# A nanobody at the aromatic pocket of an NTF2-like protein

A tryptophan beside an arginine, on a loop of the target, is the landmark of this site. The tryptophan helps line an aromatic pocket; the arginine brings positive charge to its edge. The target is a nuclear transport factor 2 family protein from Hyphomicrobiales, and the binder is a nanobody.

Target sequence: MAKMDMDGLWMVERAFWLDGVEAYEANLHDEAVMVFPGLGILDREAIIDSIRHAPRWTQLEMSDQRAITAGTTAVLAYAAEGRREGAEPYRARCISTYVKRPEGWRMISHQQTPV

Starting nanobody sequence: QVQLVESGGGLVQAGDSLRLSCAASGRTSSILAVAWFRQAPGKEREFVAAILTRDGTTYYADSVRGRFTISKDNAKNTVNLRMNSLKSEDTAIYYCAAKVDIWGSDLSKPSHLDYWGQGTQVTVSS

Backbone model:
Amino acid sequence: MAKMDMDGLWMVERAFWLDGVEAYEANLHDEAVMVFPGLGILDREAIIDSIRHAPRWTQLEMSDQRAITAGTTAVLAYAAEGRREGAEPYRARCISTYVKRPEGWRMISHQQTPV
Amino acid sequence: QVQLVESGGGLVQAGDSLRLSCAASGRTSSILAVAWFRQAPGKEREFVAAILTRDGTTYYADSVRGRFTISKDNAKNTVNLRMNSLKSEDTAIYYCAAKVDIWGSDLSKPSHLDYWGQGTQVTVSS
């Protein structure tokens, strides 16, 4: 059920970095949480409110990519280097979990560990 | 867009207290955290304190812990830094900064903050 979906999920993961709030509204699970250093645990409402007006990353390099599927769950792990205008590069190791819903895959959790 | 304006700086003597304010305007509902940084002449900008808008959690640099208090006033839409027991080493330009993007969220790194004020000078004489 899964190999072709994995390329699609990597594109969705990139969209969470590079695209605006519409990508979040389309791809976040209702009960999604994200964990960030310094910001704590954010629920879907907080995530959407934050992204609605935020500058987005203009470049993203992913490396050390790992993908695991287990039934209706997919886990993506990767190293990221993000760049945006006027800032030094940001580097982190990341993990995201997606669940399959009738309407398609939805991200249910994401965590970053800055390096 | 978010705009930030600092106020409350000045010349004080060592041991005195001073209160800085950061007034936010524009799309302030998108702010996840407000942080204070400072920059002494010839030095890099360094983290001082931060407060999360969602739950009021605070963070402090070790050099100011126990002396400085960060707080927010939701009615005035300001974030304040009360500075007690000031030392000559606290002399710097103090900047407030806002985080609106969840990505790149180490509040102690200037490059992770999205909007900045113009700064207010604090000078502590002995």
């Amino acid at each position: 059920m899964a190999k072709m979906d994995m390329d699609g999920l990597w594109m969705v993961e990139r969209a969470f970095w590079l695209d605006g709030v519409e990508a979040y509204e389309a791809n976040l699970h209702d009960e999604a949480v994200m964990v960030f250093p310094g910001l704590g645990i954010l629920d879907r409402e907080a995530i959407i409110d934050s992204i609605r007006h935020a500058p987005r990353w203009t470049q993203l390099e992913m490396s050390d990519q790992r993908a695991i599927t287990a039934g209706t769950t997919a886990v993506l792990a990767y190293a990221a280097e993000g760049r945006r205008e006027g800032a030094e590069p940001y580097r982190a190791r990341c993990i995201s979990t997606y669940v399959k819903r009738p309407e398609g895959w939805r991200m249910i959790s994401h965590q970053q560990t800055p390096v | 867009q978010v705009q930030l304006v600092e106020s409350g700086g000045g010349l004080v003597q060592a041991g005195d207290s001073l209160r800085l304010s950061c007034a936010a305007s524009g799309r302030t509902s998108s702010i996840l955290a407000v942080a204070w940084f400072r920059q002494a002449p010839g030095k890099e900008r360094e983290f001082v304190a931060a407060i999360l808008t969602r739950d009021g959690t605070t963070y402090y640099a070790d050099s100011v812990r126990g002396r400085f208090t960060i707080s927010k006033d939701n009615a005035k839409n300001t974030v304040n830094l009360r500075m007690n027991s000031l030392k000559s080493e606290d002399t710097a330009i103090y900047y407030c900064a806002a985080k609106v993007d969840i990505w790149g969220s180490d509040l102690s790194k200037p490059s992770h903050l999205d909007y900045w004020g113009q700064g207010t000078q604090v000078t502590v004489s002995s």

Numbering is sequential along each chain. The landmark pair is W57 and R56. Around W57 lie the target's F16, W17, Y24, F36 and H110; R84 adds a second positive charge near R56, and L39, L42 and I51 form a nonpolar patch. In the starting model, the binder's CDR3 put W103 into the pocket and D101 beside both arginines, while R54 in CDR2 paired with the target's D43.

Structures and outcomes alike were computed, not measured, and any of them may be mistaken. Each step tested replacements on the best design so far, the parent.

## 1. D101S and D106I

This step made two CDR3 replacements, D101S and D106I. The double variant was predicted to bind the target less tightly than the parent, which was kept. D101 had formed salt bridges with target R56 and R84 and packed against A54; D106 only grazed P37. The variant's placement was too uncertain to read new contacts. Serine carries no charge to pair with the arginines, a likely part of the loss, though D106I was not tested separately.

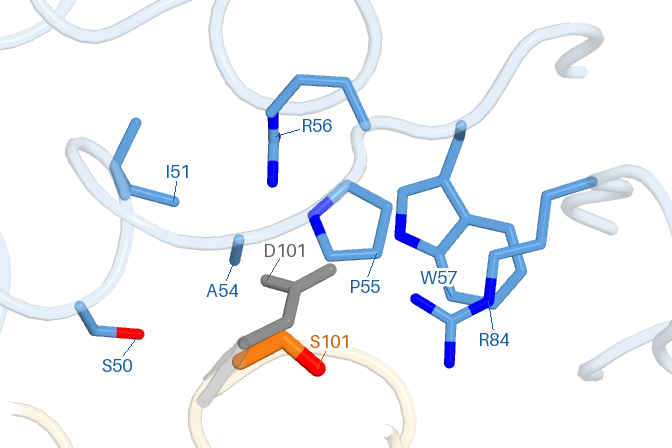
Close-up of D101S near target residues R56, W57 and R84, with the old side chain gray, the new one orange and the target blue. These views use one predicted model apiece and draw its polar contacts as dashes; a bond that most other predictions lack is treated as absent in the text.

## 2. A33H and R54G

The replacements were A33H in CDR1 and R54G in CDR2. Their predicted consequence for complex formation was a loss, and the parent stayed. R54 had made a salt bridge with target D43, while A33 lay at the margin of L39. No reliable placement emerged for the variant. Glycine has no side chain to reach D43, which may explain some of the loss; the larger histidine may also have mattered.

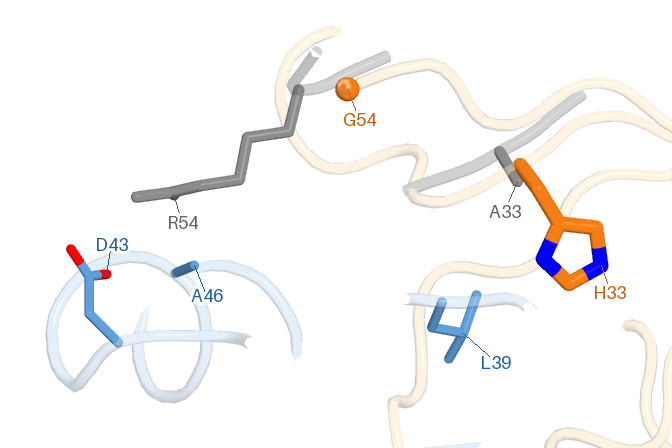
Close-up of R54G and A33H, with target residues L39, D43 and A46.

## 3. W103Y and G104I

Two neighbors in CDR3 were changed: W103Y and G104I. Scoring suggested poorer binding to the target, so neither was carried forward. W103 had filled the pocket between target F16, W17, Y24, F36, W57, H110 and Q112, with a hydrogen bond to Y24. G104 had only light contact with W57, Y90 and Q112. The variant's pose was unsettled. Isoleucine may have been too bulky beside those residues, but the pair cannot be separated.

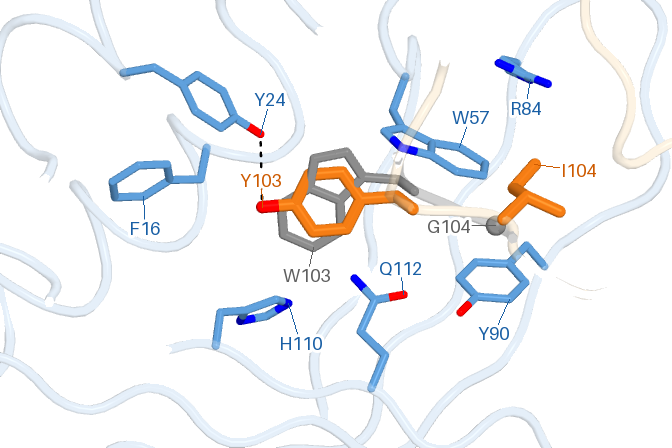
Close-up of W103Y and G104I, with target residues F16, Y24, W57, Y90 and H110.

## 4. I102P and K109R

Here I102P and K109R were introduced together in CDR3. The variant was predicted to bind more tightly than the parent and became the new parent. I102 had packed on target F36, L42, I47 and I51; P102 kept all but I47. Position 109 stayed peripheral, shifting from slight contact with V115 to slight contact with Y90. Elsewhere, the binder's D101 gained a hydrogen bond to W57, while V100 lost its backbone hydrogen bond to S50. These modest changes do not clearly explain the gain.

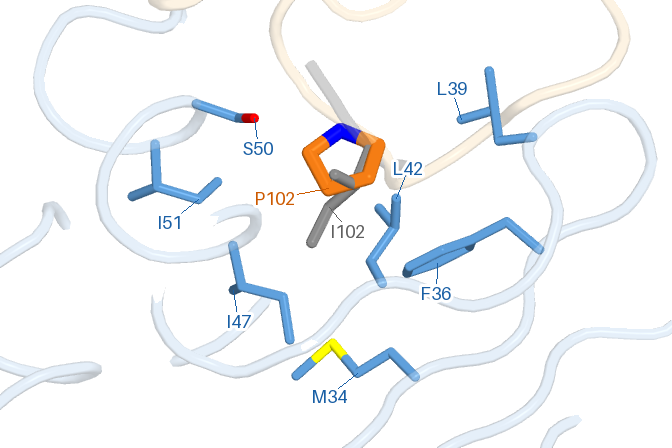
Close-up of I102P, with target residues F36, L42, I47 and I51.

## 5. S29R and W103F

The next replacements were S29R in CDR1 and W103F in CDR3. The predicted consequence for complex formation was a gain, and both were carried forward. S29 had made no steady contact; R29 formed a salt bridge with target D49. F103 still packed on F16, W17, F36, W57 and H110, and touched Q112, but gave up the tryptophan's hydrogen bond to Y24. The new pairing of opposite charges probably helped, though the share due to each replacement is unknown.

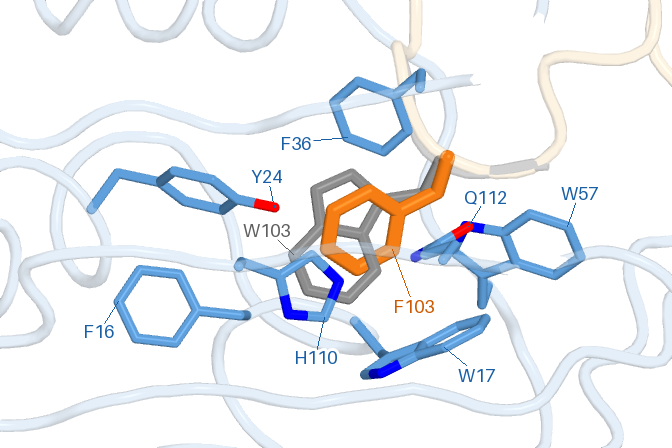
Close-up of W103F, with target residues F16, W17, Y24, F36, W57 and H110.

## 6. D101S

D101S was now tried alone. Scoring suggested much poorer binding to the target, and the parent was retained. D101 had bridged to target R56 and R84, bonded to W57 and packed on A54. S101 made only glancing contacts, including with A54 and R84. Two new salt bridges elsewhere, from the binder's R29 to E45 and R109 to E88, did not rescue the prediction. The likely reason is the loss of negative charge facing two arginines.

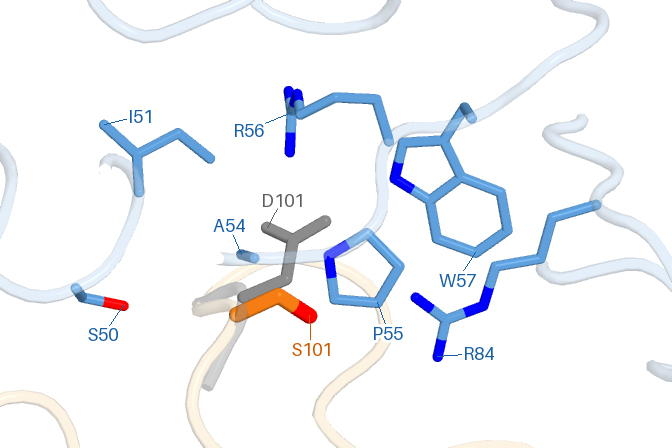
Close-up of D101S, with target residues A54, R56, W57 and R84.

## 7. P102I

P102I restored the original isoleucine. The variant was predicted to bind about as tightly as the parent, so P102 stayed. P102 had packed on target F36 and L42; I102 covered F36, L39, L42 and I51. Against this, the binder's V100 lost its backbone hydrogen bond to S50, and S30 lost its bond to the backbone of D49. Either nonpolar side chain seems to suit this nonpolar patch, so the earlier gain cannot be assigned to proline.

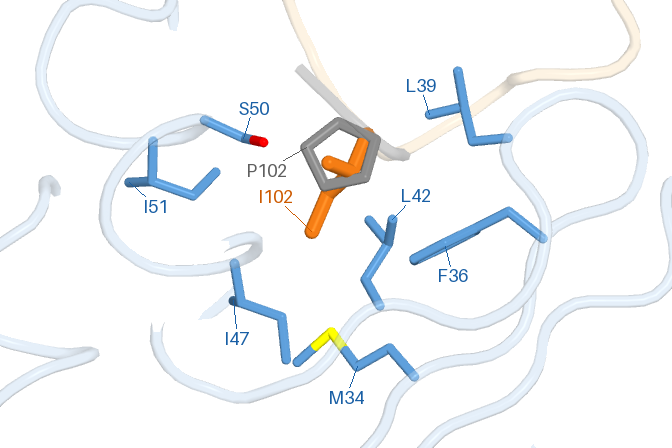
Close-up of P102I, with target residues F36, L39, L42 and I51.

## 8. L32M and F103L

This step combined L32M in CDR1 with F103L in CDR3. The predicted consequence for complex formation was a large loss, and the parent was unchanged. L32 had packed on target L39, L42 and S50, while F103 filled the aromatic pocket. The variant had no dependable pose to compare. Leucine lacks the aromatic ring of phenylalanine, a plausible contributor, but L32M may have played a part.

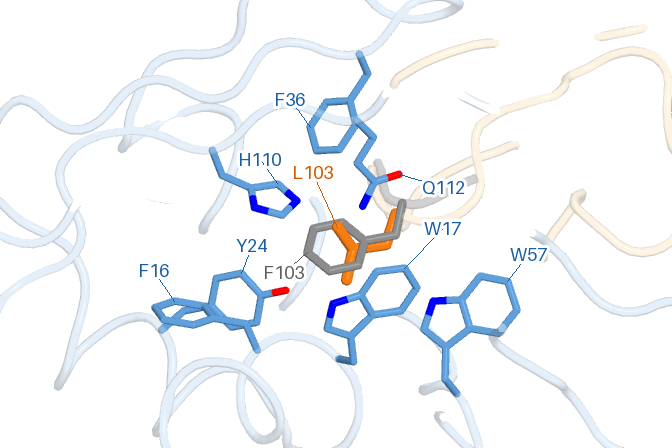
Close-up of F103L, with target residues F16, W17, F36, W57 and H110.

## 9. D101S and S105D

D101S returned, now joined by S105D, also in CDR3. Scoring suggested far poorer binding to the target, and neither was kept. D101 had held its charge pairs with target R56 and R84; S105 had packed on F36 and L39. The new arrangement could not be placed with confidence. Losing the charge at 101 is again the likely reason, since that replacement alone had done great predicted harm. The effect of S105D remains unclear.

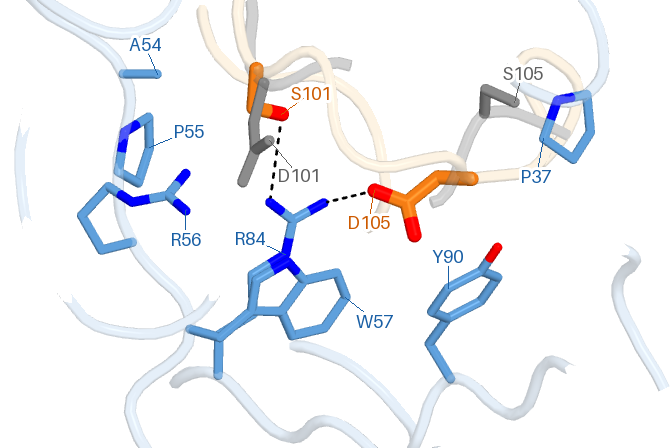
Close-up of D101S and S105D, with target residues P37, R56, W57 and R84.

## 10. R54I

R54I was a single replacement in CDR2. The variant was predicted to bind less tightly than the parent, which was retained. In this parent's model R54 packed on target A46, without the D43 salt bridge seen at the start. I54 merely brushed L42, and the binder's Y59 lost its packing on G38. Isoleucine is shorter than arginine and uncharged, so it probably could not replace its reach or its potential to pair with D43.

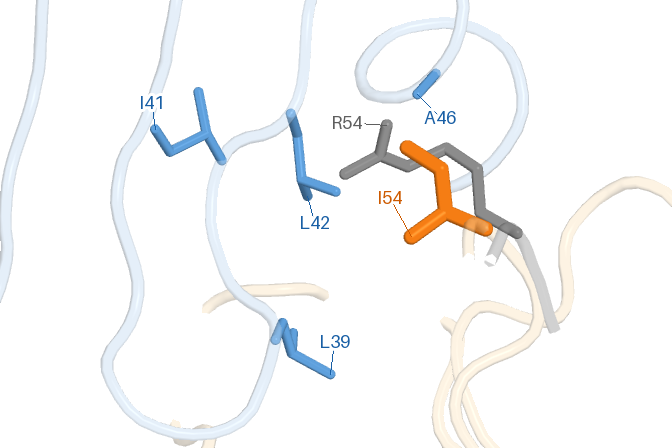
Close-up of R54I, with target residues L39, I41, L42 and A46.

## 11. V100A and F103L

Two CDR3 side chains were trimmed, by V100A and F103L. The predicted consequence for complex formation was a large loss, and the parent stood. A100 kept both the backbone hydrogen bond to target S50 and the packing on A54. L103 still touched W17, F36 and W57 but lost F16, H110 and Q112. The smaller, nonaromatic leucine probably filled the pocket less well, although V100A was not tested alone.

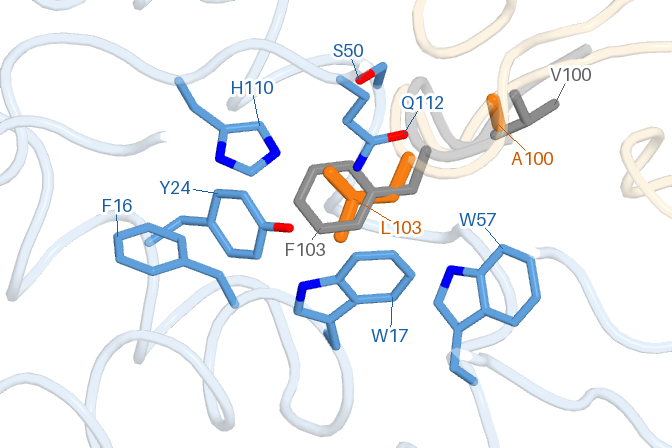
Close-up of F103L and V100A, with target residues F16, S50, W57, H110 and Q112.

## 12. D114E

D114E changed one acid for a longer one, late in CDR3. Scoring suggested better binding to the target, and E114 entered the parent. D114 had packed on target P55 and bridged to R84. E114 kept both contacts and also packed along R84. The extra length, with the charge preserved, probably accounts for the gain.

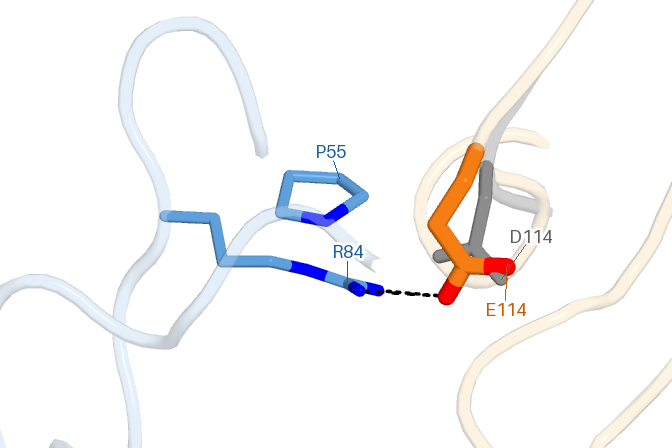
Close-up of D114E, with target residues P55 and R84.

## 13. R27Q and D101E

R27Q in CDR1 was paired with D101E in CDR3. The variant was predicted to bind more tightly than the parent, and both replacements were carried forward. R27 had bonded to target H53 but sat near the like charge of R52; Q27 kept the H53 contacts without that charge. E101 kept the salt bridge with R56 and packed on W57, but gave up the one with R84. Relief of repulsion at R52 may have helped, though the two effects were not separated.

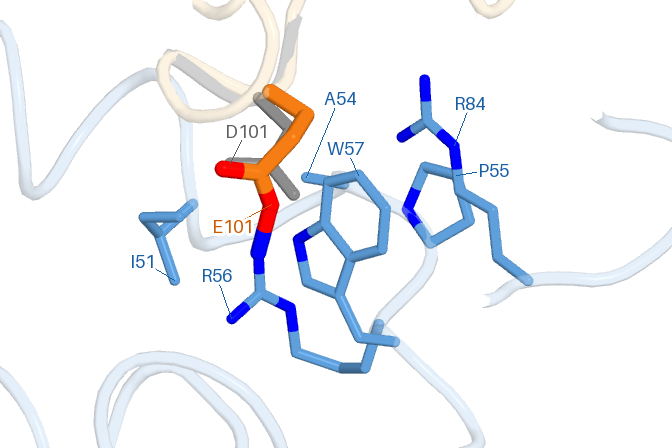
Close-up of D101E, with target residues I51, R56, W57 and R84.

## 14. R54N and G104I

The replacements were R54N in CDR2 and G104I in CDR3. Their predicted consequence for complex formation was a large loss, and the parent remained. R54 had paired with target D43 and packed on A46; N54 instead bonded to the backbone of I41. I104 packed on W57 and Y90, yet the binder's E101 lost its packing on W57 and H112 its packing on Y90. Neutral asparagine cannot replace the salt bridge, a likely part of the loss.

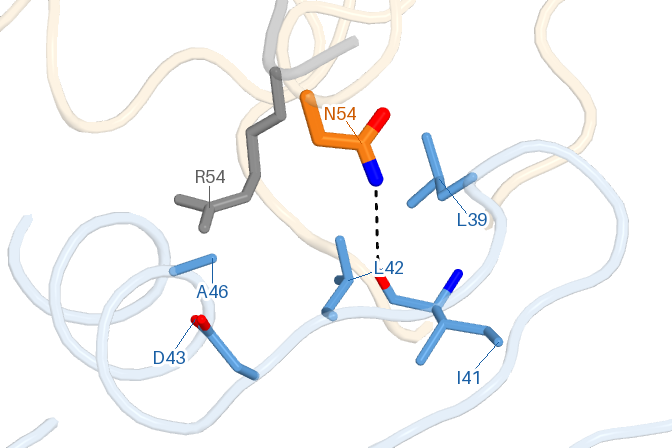
Close-up of R54N, with target residues I41, L42, D43 and A46.

## 15. Q27N and Y115R

Q27N in CDR1 was joined by Y115R at the end of CDR3. Scoring suggested unchanged binding to the target, and neither was adopted. N27 kept the hydrogen bond and packing with target H53, and R115 kept the bond to H53's backbone. Both new side chains are polar enough to preserve these bonds, which may be why little changed, even though the binder's S30 lost its bond to the backbone of D49.

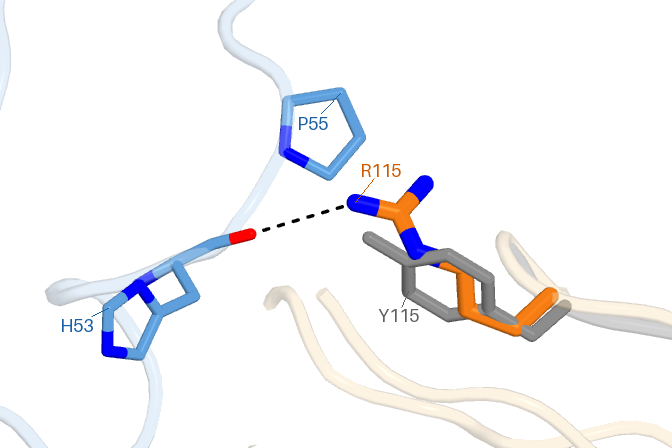
Close-up of Y115R, with target residues H53 and P55.

## 16. E101L and F103R

Two central CDR3 positions changed together: E101L and F103R. The variant was predicted to bind less tightly than the parent, which stayed in place. L101 packed on target W57 and R84 but lost the salt bridge with R56. R103 kept W57 and gained Y90, but left F16, W17, F36, H110 and Q112. An acid lost beside an arginine, and a charge replacing an aromatic ring, both plausibly hurt.

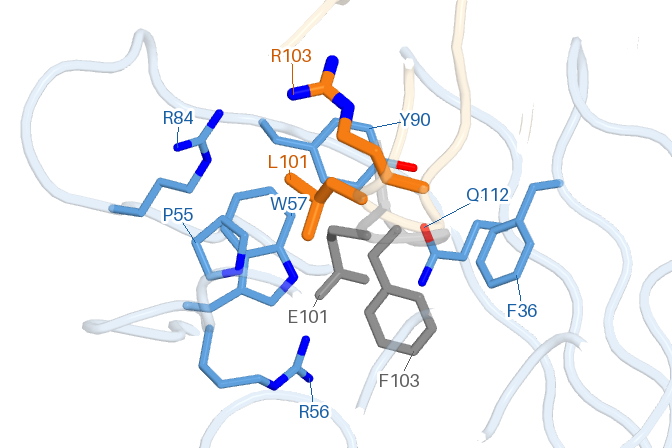
Close-up of F103R and E101L, with target residues F36, R56, W57, R84 and Y90.

## 17. S30Y and V100L

This step enlarged two side chains, with S30Y in CDR1 and V100L in CDR3. The predicted consequence for complex formation was a loss, and the parent was kept. S30 had bonded to the backbone of target D49 and packed on S50; Y30 packed on D49 and H53 without that bond. L100 kept its backbone bond to S50 and its A54 contact, adding H53. The contacts do not settle the cause: the S30 bond had also vanished in variants predicted to match their parents.

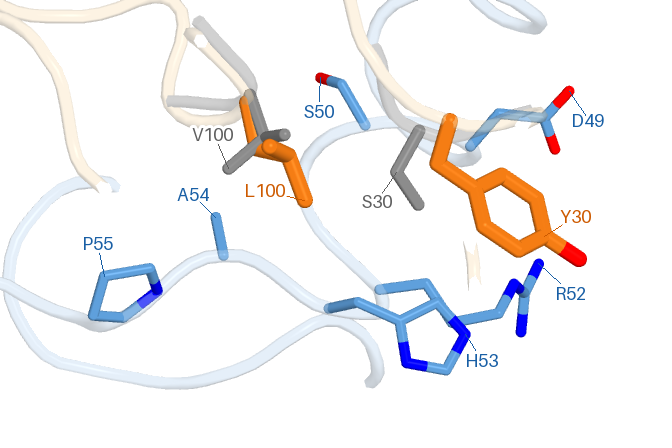
Close-up of V100L and S30Y, with target residues D49, S50, H53 and A54.

## 18. S30E and G104E

Glutamate was placed at two positions, by S30E in CDR1 and G104E in CDR3. Scoring suggested far poorer binding to the target, and neither was carried forward. E30 bonded to target H53 but also packed on D49, another acid. E104 gained a salt bridge with R84 and packed on W57 and Y90, while the binder's E101 lost its W57 packing. Like charges at E30 and D49 may have contributed; new contacts alone did not secure a better prediction.

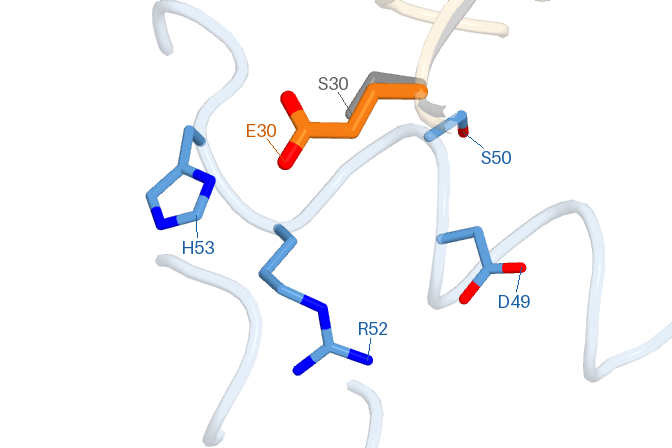
Close-up of S30E, with target residues D49, S50, R52 and H53.

## The final design

The best design overall was the parent left by step 13. It carries R27Q, S29R, D101E, I102P, W103F, K109R and D114E, and was predicted to bind far better than the starting nanobody.

Final nanobody sequence: QVQLVESGGGLVQAGDSLRLSCAASGQTRSILAVAWFRQAPGKEREFVAAILTRDGTTYYADSVRGRFTISKDNAKNTVNLRMNSLKSEDTAIYYCAAKVEPFGSDLSRPSHLEYWGQGTQVTVSS

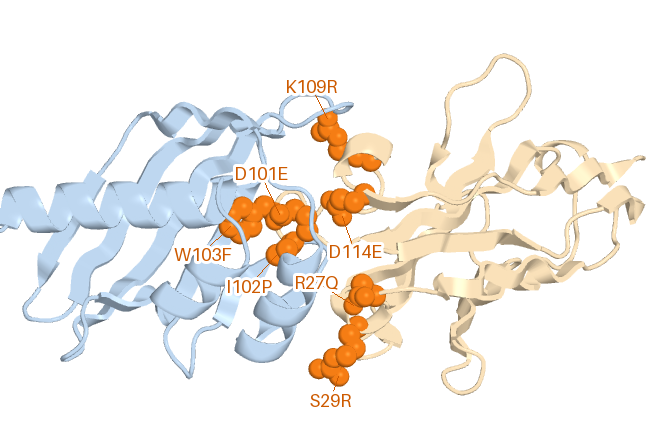
The whole final complex, with the target pale blue, the binder pale orange and the side chains that differ from the start as orange spheres.

## What this target wants from a binder

The predictions favor an aromatic side chain at binder position 103, in the pocket around W57. Phenylalanine served best here; leucine and arginine fared worse, though always alongside other replacements. They also favor an acid at 101, facing R56: serine alone was badly disfavored. Glutamate at 114 suits R84 and was supported by a single replacement.

At 54, arginine is favored for its reach toward D43 and A46; isoleucine alone was worse, and glycine and asparagine failed in pairs. Position 102 accepts proline or isoleucine against the nonpolar patch. More tentatively, arginine at 29 suits D49, and a neutral, polar side chain at 27 suits H53 near R52.

The predictions advise against removing the acid at 101 or emptying the aromatic pocket. Bulk at 104 and larger side chains at 30 also look risky, but those replacements were tested only in pairs, so that caution is provisional.